# Nanobody designs against an archaeal winged helix-turn-helix protein

The starting design was a 117-residue nanobody (VHH): QVQLVESGGGLVQPGGSLRLSCAASRSISGLILMGWYRQAPGKERESVASHFFSGFTYYADSVKGRFTISRDNAKNTVYLQMNSLKPEDTAVYYCTTVLRRRNERSWGQGTQVTVSS

Its target was a winged helix-turn-helix domain-containing protein from Archaea: MAEELKDRILKFLEDKRGQKFNIRAISKELGISYATCLKWVEVLIAENKIKVEDYGNIKLVWVEENERPSGEN

In silico complex, binder last:
């Protein structure tokens, strides 16, 4: 399949805006390995396409419902 | 908050090299990543390279093989070595970082890189 896994991960998160997912949950949903999922999640973070919170042994990622510039309410 | 200070920009001929530096105001071990974006006049800011402290390194396709990101933890500094520079690399380059626990992305002030004959 020539489909980019990055785009599949982004679309999954966009279809679920506001919901936080750990890497394992995304990997299971898309049927890909944890390592592959993490790689493309990190690419999406680098491209500033998704948000992340890192609690040591778990990362939560999501797409915001409404974009707000950093530092505004 | 993290303050980021870039340096190392300038004017260079095509095919030349520059090394950008970005110093962080706090230990880089508390960060998810440090990286670089760039913005040419009239264009959107785009990701160039990011070093994740997990060990993963991201490069945009347009710079792969020419740019290298590295770090010096003792100096809380990340470097972007830019080789084989092209006029298309002309932009303001911004250092960026993401804090682990606050979902905060921070940006430096930018440093100009101009590639012109």
């Amino acid at each position: 399949m020539a489909e980019e896994l990055k785009d599949r991960i982004l679309k999954f998160l966009e279809d679920k805006r506001g919901q936080k997912f750990n890497i394992r949950a995304i990997s299971k949903e898309l049927g890909i390995s944890y390592a592959t999922c993490l790689k493309w999640v990190e690419v999406l973070i680098a491209e500033n396409k998704i948000k992340v919170e890192d609690y040591g042994n778990i990362k939560l990622v999501w797409v915001e419902e409404n974009e707000r510039p950093s530092g505004e309410n | 908050q993290v303050q980021l200070v870039e340096s190392g920009g300038g004017l260079v001929q095509p095919g030349g090299s520059l090394r950008l530096s970005c110093a962080a105001s706090r230990s880089i071990s508390g960060l998810i990543l440090m990286g670089w974006y760039r913005q040419a006049p009239g264009k959107e800011r785009e990701s160039v390279a990011s070093h994740f402290f997990s060990g993963f390194t991201y490069y945009a396709d347009s710079v792969k093989g020419r740019f290298t990101i590295s770090r010096d933890n003792a100096k809380n500094t990340v470097y972007l070595q830019m080789n084989s520079l092209k006029p298309e690399d002309t932009a303001v380059y911004y250092c960026t970082t993401v804090l682990r626990r606050r979902n905060e992305r921070s940006w430096g002030q930018g440093t100009q890189v101009t590639v012109s004959s």

All structures and binding effects here were predicted by computation, not measured. Numbering is sequential along each chain, without an antibody scheme, and residues belong to the binder unless assigned to the target.

In CDR2, F52, F56 and Y58 lay against the target helix spanning K39 to E47. Framework residues Y37 and S47, with R105 of CDR3, hydrogen-bonded to the backbone near that helix's end. I32 of CDR1 and R100 of CDR3 met the target strand carrying V52 to D54. Each design was made from the best one so far, called the parent sequence.

## 1. S50M, F52H, F56D and N103Y

In CDR2, S50 grazed target A46, while F52 and F56 covered the helix. N103 of CDR3 rested on target K51 and W62. Benchmarked against the parent sequence, the variant ranked far lower for predicted binding. It could not be placed reliably, and no single replacement can be blamed, though D56 would have brought a negative charge near target E42.

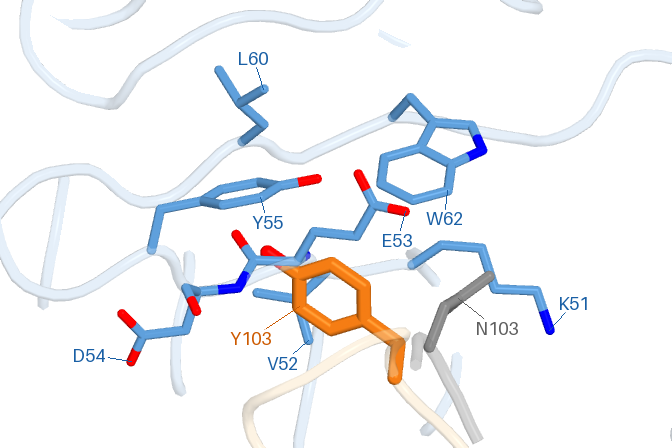
N103Y overlaid on the parent's pose near target K51 and W62, with the old side chain gray, the new one orange and target residues blue. Only one of the repeated predictions is pictured each time, with dashes for its possible hydrogen bonds; the text goes by what most predictions agree on, which may be fewer bonds.

## 2. R105Q

R105 hydrogen-bonded to target N48 and the backbone of target I45. The replacement was a predicted regression from the parent sequence. Its pose was uncertain, but glutamine, shorter and uncharged, probably could not reproduce those bonds.

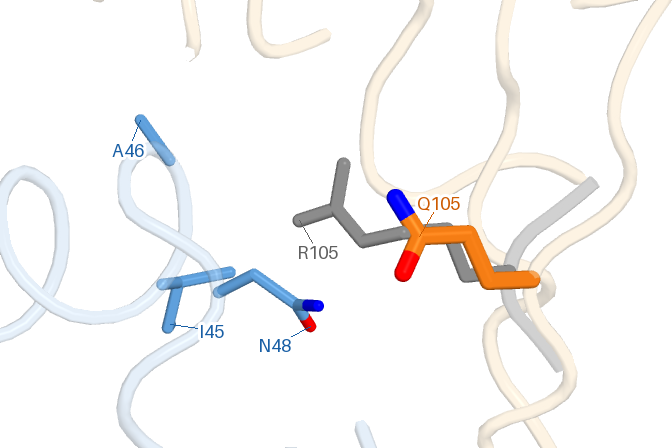
R105Q beside target I45, A46 and N48.

## 3. I32Y

I32 sat against target V52 and D54. What I32Y produced was essentially unaltered predicted binding, and it was not kept. Tyrosine added a hydrogen bond to target E42 and contact with target I45 and K59. However, S54 lost its bond to target E42, and F52 and F56 lost some helix packing, so gains and losses may have cancelled.

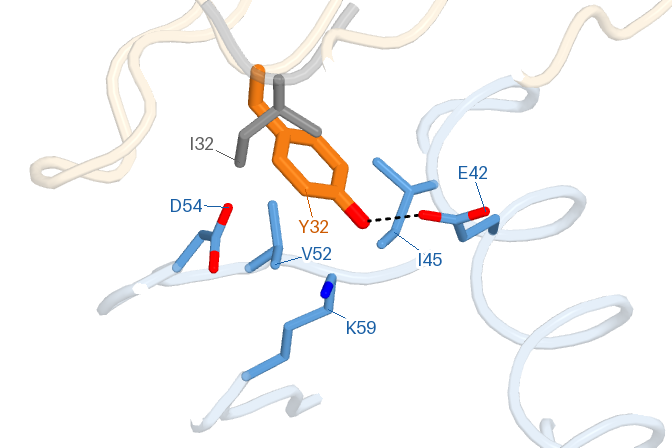
I32Y among target E42, I45, V52, D54 and K59.

## 4. Y58R

Y58 lay across target V43, A46 and E47, hydrogen-bonding to the last. Here Y58R lowered predicted binding. No dependable pose emerged. Although arginine can pair with glutamate, the ring's fit against the helix was probably worth more.

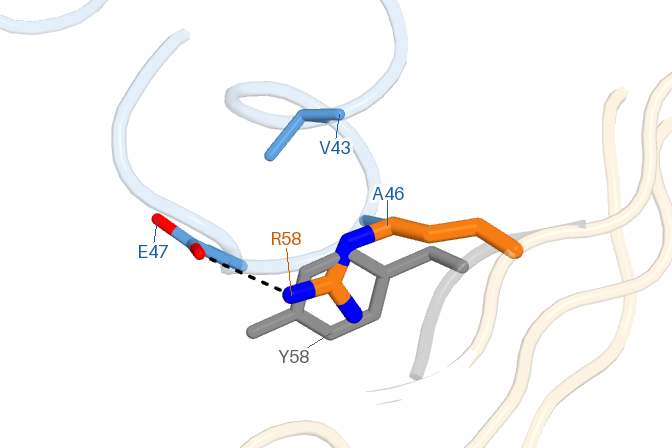
Y58R beside target V43, A46 and E47.

## 5. N103E

N103 contacted target K51 and W62. The N103E change did not appreciably alter computed affinity, and the parent stayed. Glutamate still touched target W62 but lay near the like charges of target E53 and E64. A new hydrogen bond from R101 to the backbone of target D54 may have offset the repulsion.

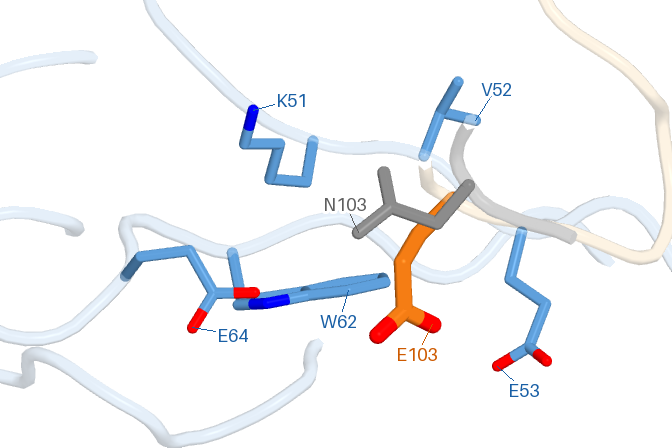
N103E near target K51, E53, W62 and E64.

## 6. F52D and R100L

F52 covered target E42, I45 and A46, while R100 held target D54 through a salt bridge and a backbone hydrogen bond. Against the parent sequence, this pair ranked far lower for predicted binding. Its placement was unresolved. Adding an acid beside target E42 and removing the salt bridge could both have contributed.

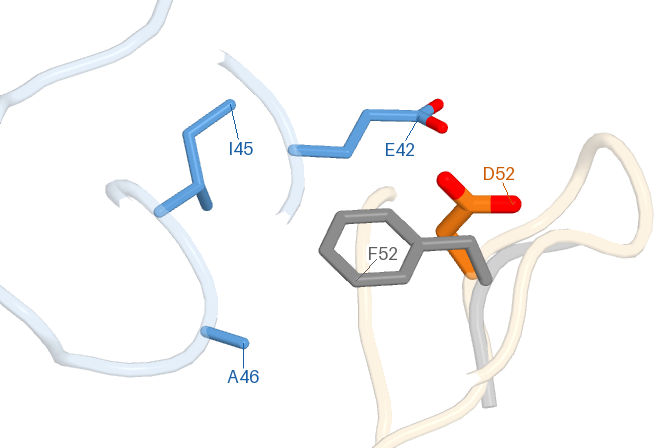
F52D overlaid on the parent's pose beside target E42, I45 and A46.

## 7. V98D

V98, in CDR3, only brushed target V52. The design registered as a regression in modelled binding, with no trustworthy pose. So slight a contact explains little, though a charge may have been costly near hydrophobic side chains, or may have disturbed the loop.

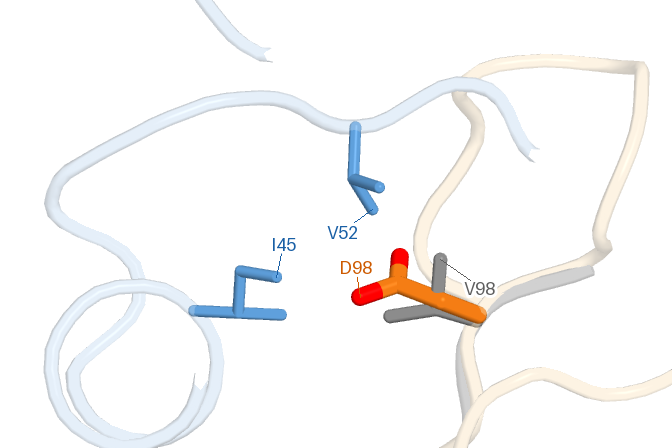
V98D near target I45 and V52.

## 8. G30S

G30, in CDR1, had no lasting contact with the target. G30S produced tighter predicted binding, and this design became the parent sequence. Serine made no steady contact either, so the contacts do not explain the gain. Being less flexible than glycine, it may have steadied the loop.

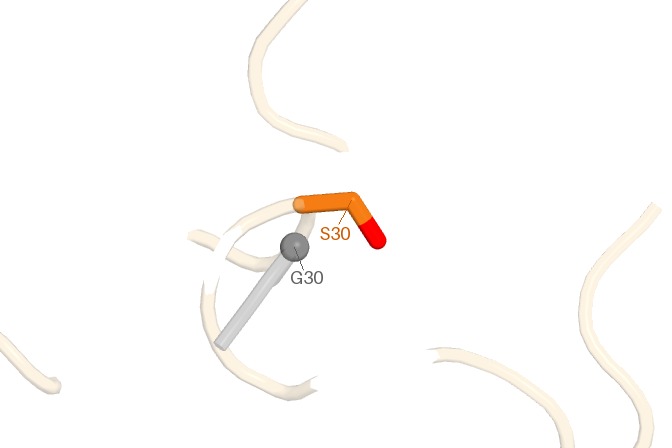
G30S, with no target residue close enough to be drawn.

## 9. I32V, F52I, S54A and Y58F

I32 met the target strand, and F52 the helix. S54 and Y58 hydrogen-bonded to target E42 and E47, respectively. Here the replacements sharply lowered predicted binding. The model settled on no clear pose. Losing both hydroxyls while shrinking two hydrophobic side chains probably removed too much of the interface.

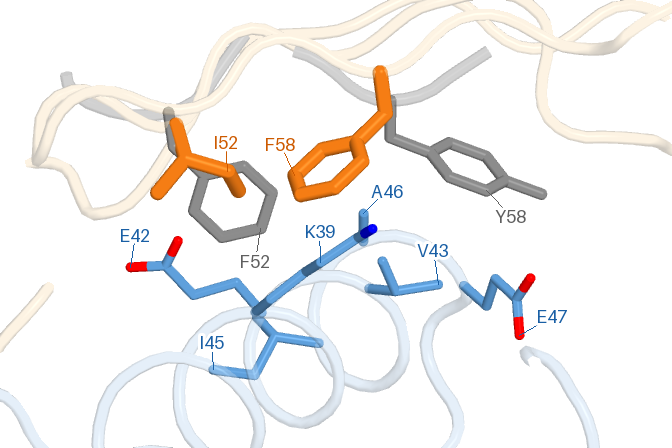
Y58F and F52I along target E42, V43, I45, A46 and E47.

## 10. F52L and Y58F

F52 touched target E42, I45 and A46, and Y58 touched target V43, A46 and E47. Together, the changes decreased expected affinity. Leucine reached only target E42, while F58 preserved the ring's packing without the hydrogen bond. Either loss could account for the decline.

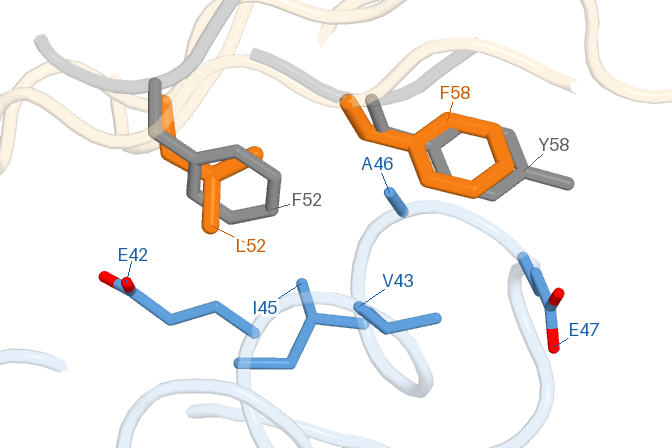
Y58F and F52L along target E42, V43, I45, A46 and E47.

## 11. R101Y

R101, in CDR3, leaned on target loop residue Y55. Benchmarked against the parent sequence, R101Y ranked about equally for predicted binding and was not adopted. Tyrosine touched target D54 as well as Y55, and the even result suggests that a positive charge was dispensable here.

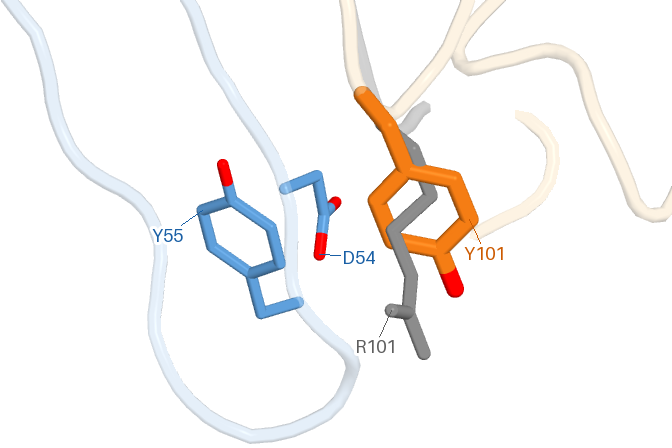
R101Y beside target D54 and Y55.

## 12. R102G and N103G

In CDR3, R102 skimmed target V52 and E53, and N103 rested on target K51 and W62. The pair was a predicted improvement on the parent sequence, and both were carried forward. The glycines made only glancing contacts, but I32 gained contact with target E53. A trimmer, more flexible loop may have let the binder settle against the strand.

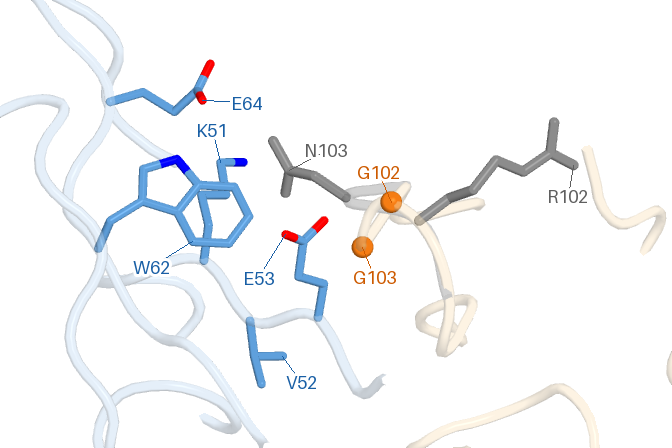
N103G and R102G near target K51, V52, E53 and W62.

## 13. I32Y, R100K, R101W and R105Q

I32 lay along the target strand, while R100, R101 and R105 engaged target D54, Y55 and N48, respectively. What these replacements produced was much weaker predicted binding. Y32 hydrogen-bonded to target E42 and W101 stayed on target Y55. However, K100 kept only its backbone bond, and Q105 lost both of arginine's hydrogen bonds. Those losses were the likely cause, consistent with R105Q alone.

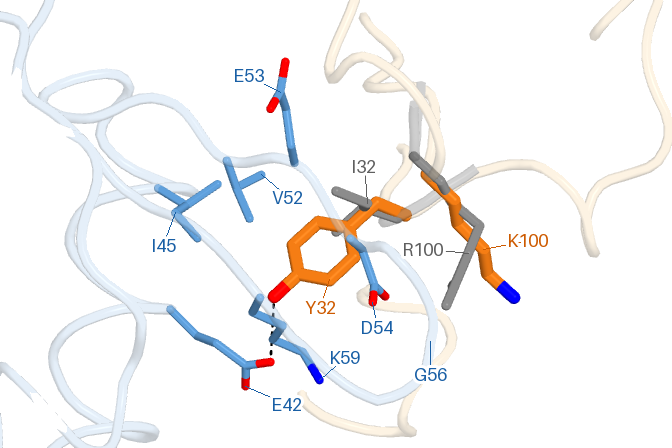
I32Y and R100K among target E42, V52, D54 and K59.

## 14. S54E and R100Y

S54 hydrogen-bonded to target E42, and R100 paired with target D54. Here the replacements greatly lowered computed binding, leaving the pose in doubt. Glutamate probably repelled target E42, and tyrosine could not supply a salt bridge, but their effects were not separated.

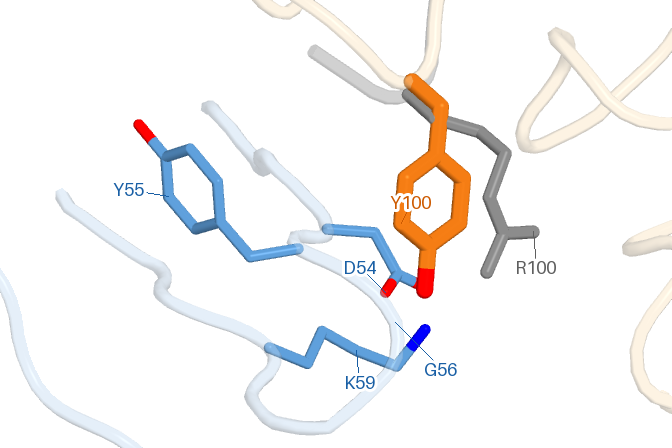
R100Y overlaid on the parent's pose near target D54, Y55, G56 and K59.

## 15. I32Y, F53R, S54T and R101K

I32 contacted target V52, E53 and D54, whereas F53 of CDR2 had no steady partner. S54 bonded to target E42, and R101 touched target Y55. These changes increased the binder's predicted affinity, and all four entered the parent sequence.

R53 formed a salt bridge with target D54. Y32 and T54 each hydrogen-bonded to and packed against target E42, with Y32 also reaching target K59. K101 remained on target Y55, and F56 regained contact with target K39. Since I32Y alone had been neutral in an earlier parent, the gain may have come from the added salt bridge or from both hydroxyls engaging target E42 together.

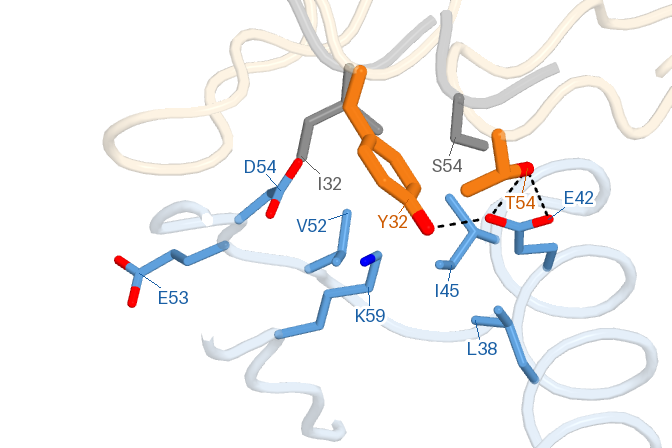
I32Y and S54T among target E42, V52, D54 and K59.

## 16. Y32W, S50I, F56H and R100N

Y32 spanned the target's helix and strand, S50 grazed target A46, F56 lay on the helix, and R100 held target D54. Compared with the parent sequence, the variant ranked far lower for predicted binding. No reliable arrangement was found. Losing the Y32 hydroxyl and the R100 charge were plausible causes, as was crowding from the larger W32 and I50.

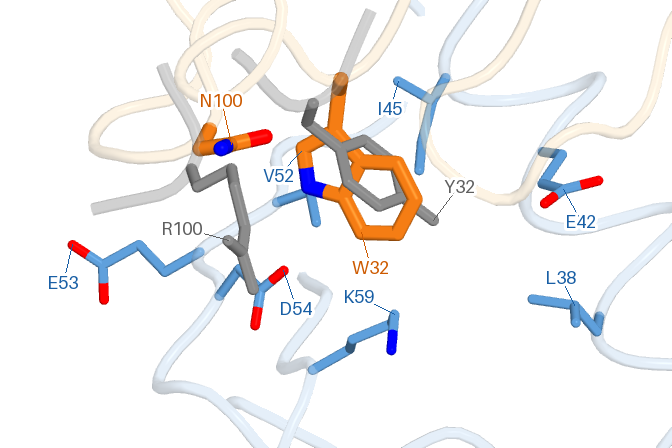
Y32W and R100N among target E42, V52, D54 and K59.

## 17. F52H and G103Y

F52 covered target E42, I45 and A46, while G103 barely reached the target strand. This design was a large predicted regression from the parent sequence. H52 gained a hydrogen bond to target E42 but lost target I45, which Y32 picked up. Y103 rested on target K51 and W62, and F56 lost target K39. Poorer hydrophobic cover of the helix or added bulk in CDR3 may have outweighed the new contacts.

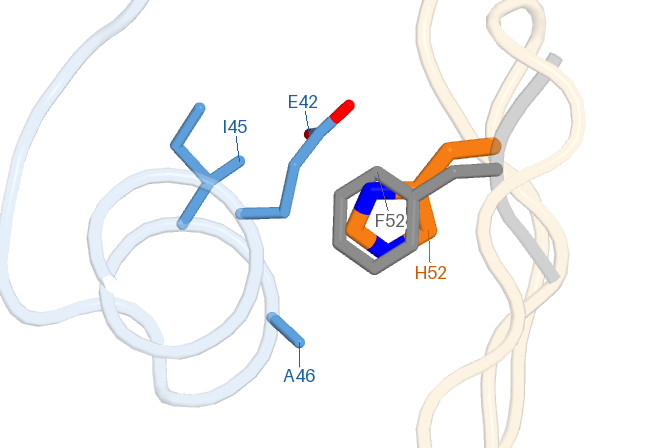
F52H beside target E42, I45 and A46.

## The final design and what the target favored

Design 15 was the best overall: QVQLVESGGGLVQPGGSLRLSCAASRSISSLYLMGWYRQAPGKERESVASHFRTGFTYYADSVKGRFTISRDNAKNTVYLQMNSLKPEDTAVYYCTTVLRKGGERSWGQGTQVTVSS

It carried G30S, I32Y, F53R, S54T, R101K, R102G and N103G. Its predicted binding was far better than the starting design's, and its interface was modelled with confidence.

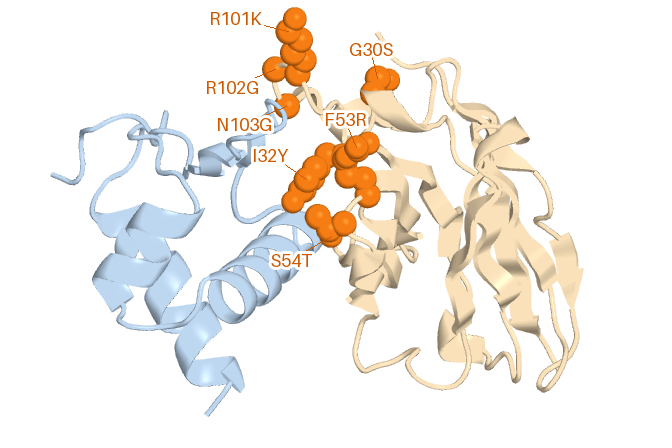
The final complex, with the target pale blue, the binder pale orange and side chains that differ from the start as orange spheres.

The predictions favored aromatic cover of the target helix by F52, F56 and Y58, with hydroxyls at binder positions 32 and 54 for target E42 and at 58 for target E47. They favored arginines at binder positions 53 and 100 to pair with target D54, and at 105 to hydrogen-bond at the helix's end alongside the unchanged Y37 and S47. Around this core, serine at 30 and the glycine pair at 102 and 103 were preferred, while position 101 tolerated basic or aromatic side chains.

The predictions disfavored replacing Y58 with arginine, R105 with glutamine or V98 with aspartate. On the less direct evidence of combined replacements, they also argued against giving up F52 or R100, and against placing acids at binder positions 52, 54 or 56, facing target E42.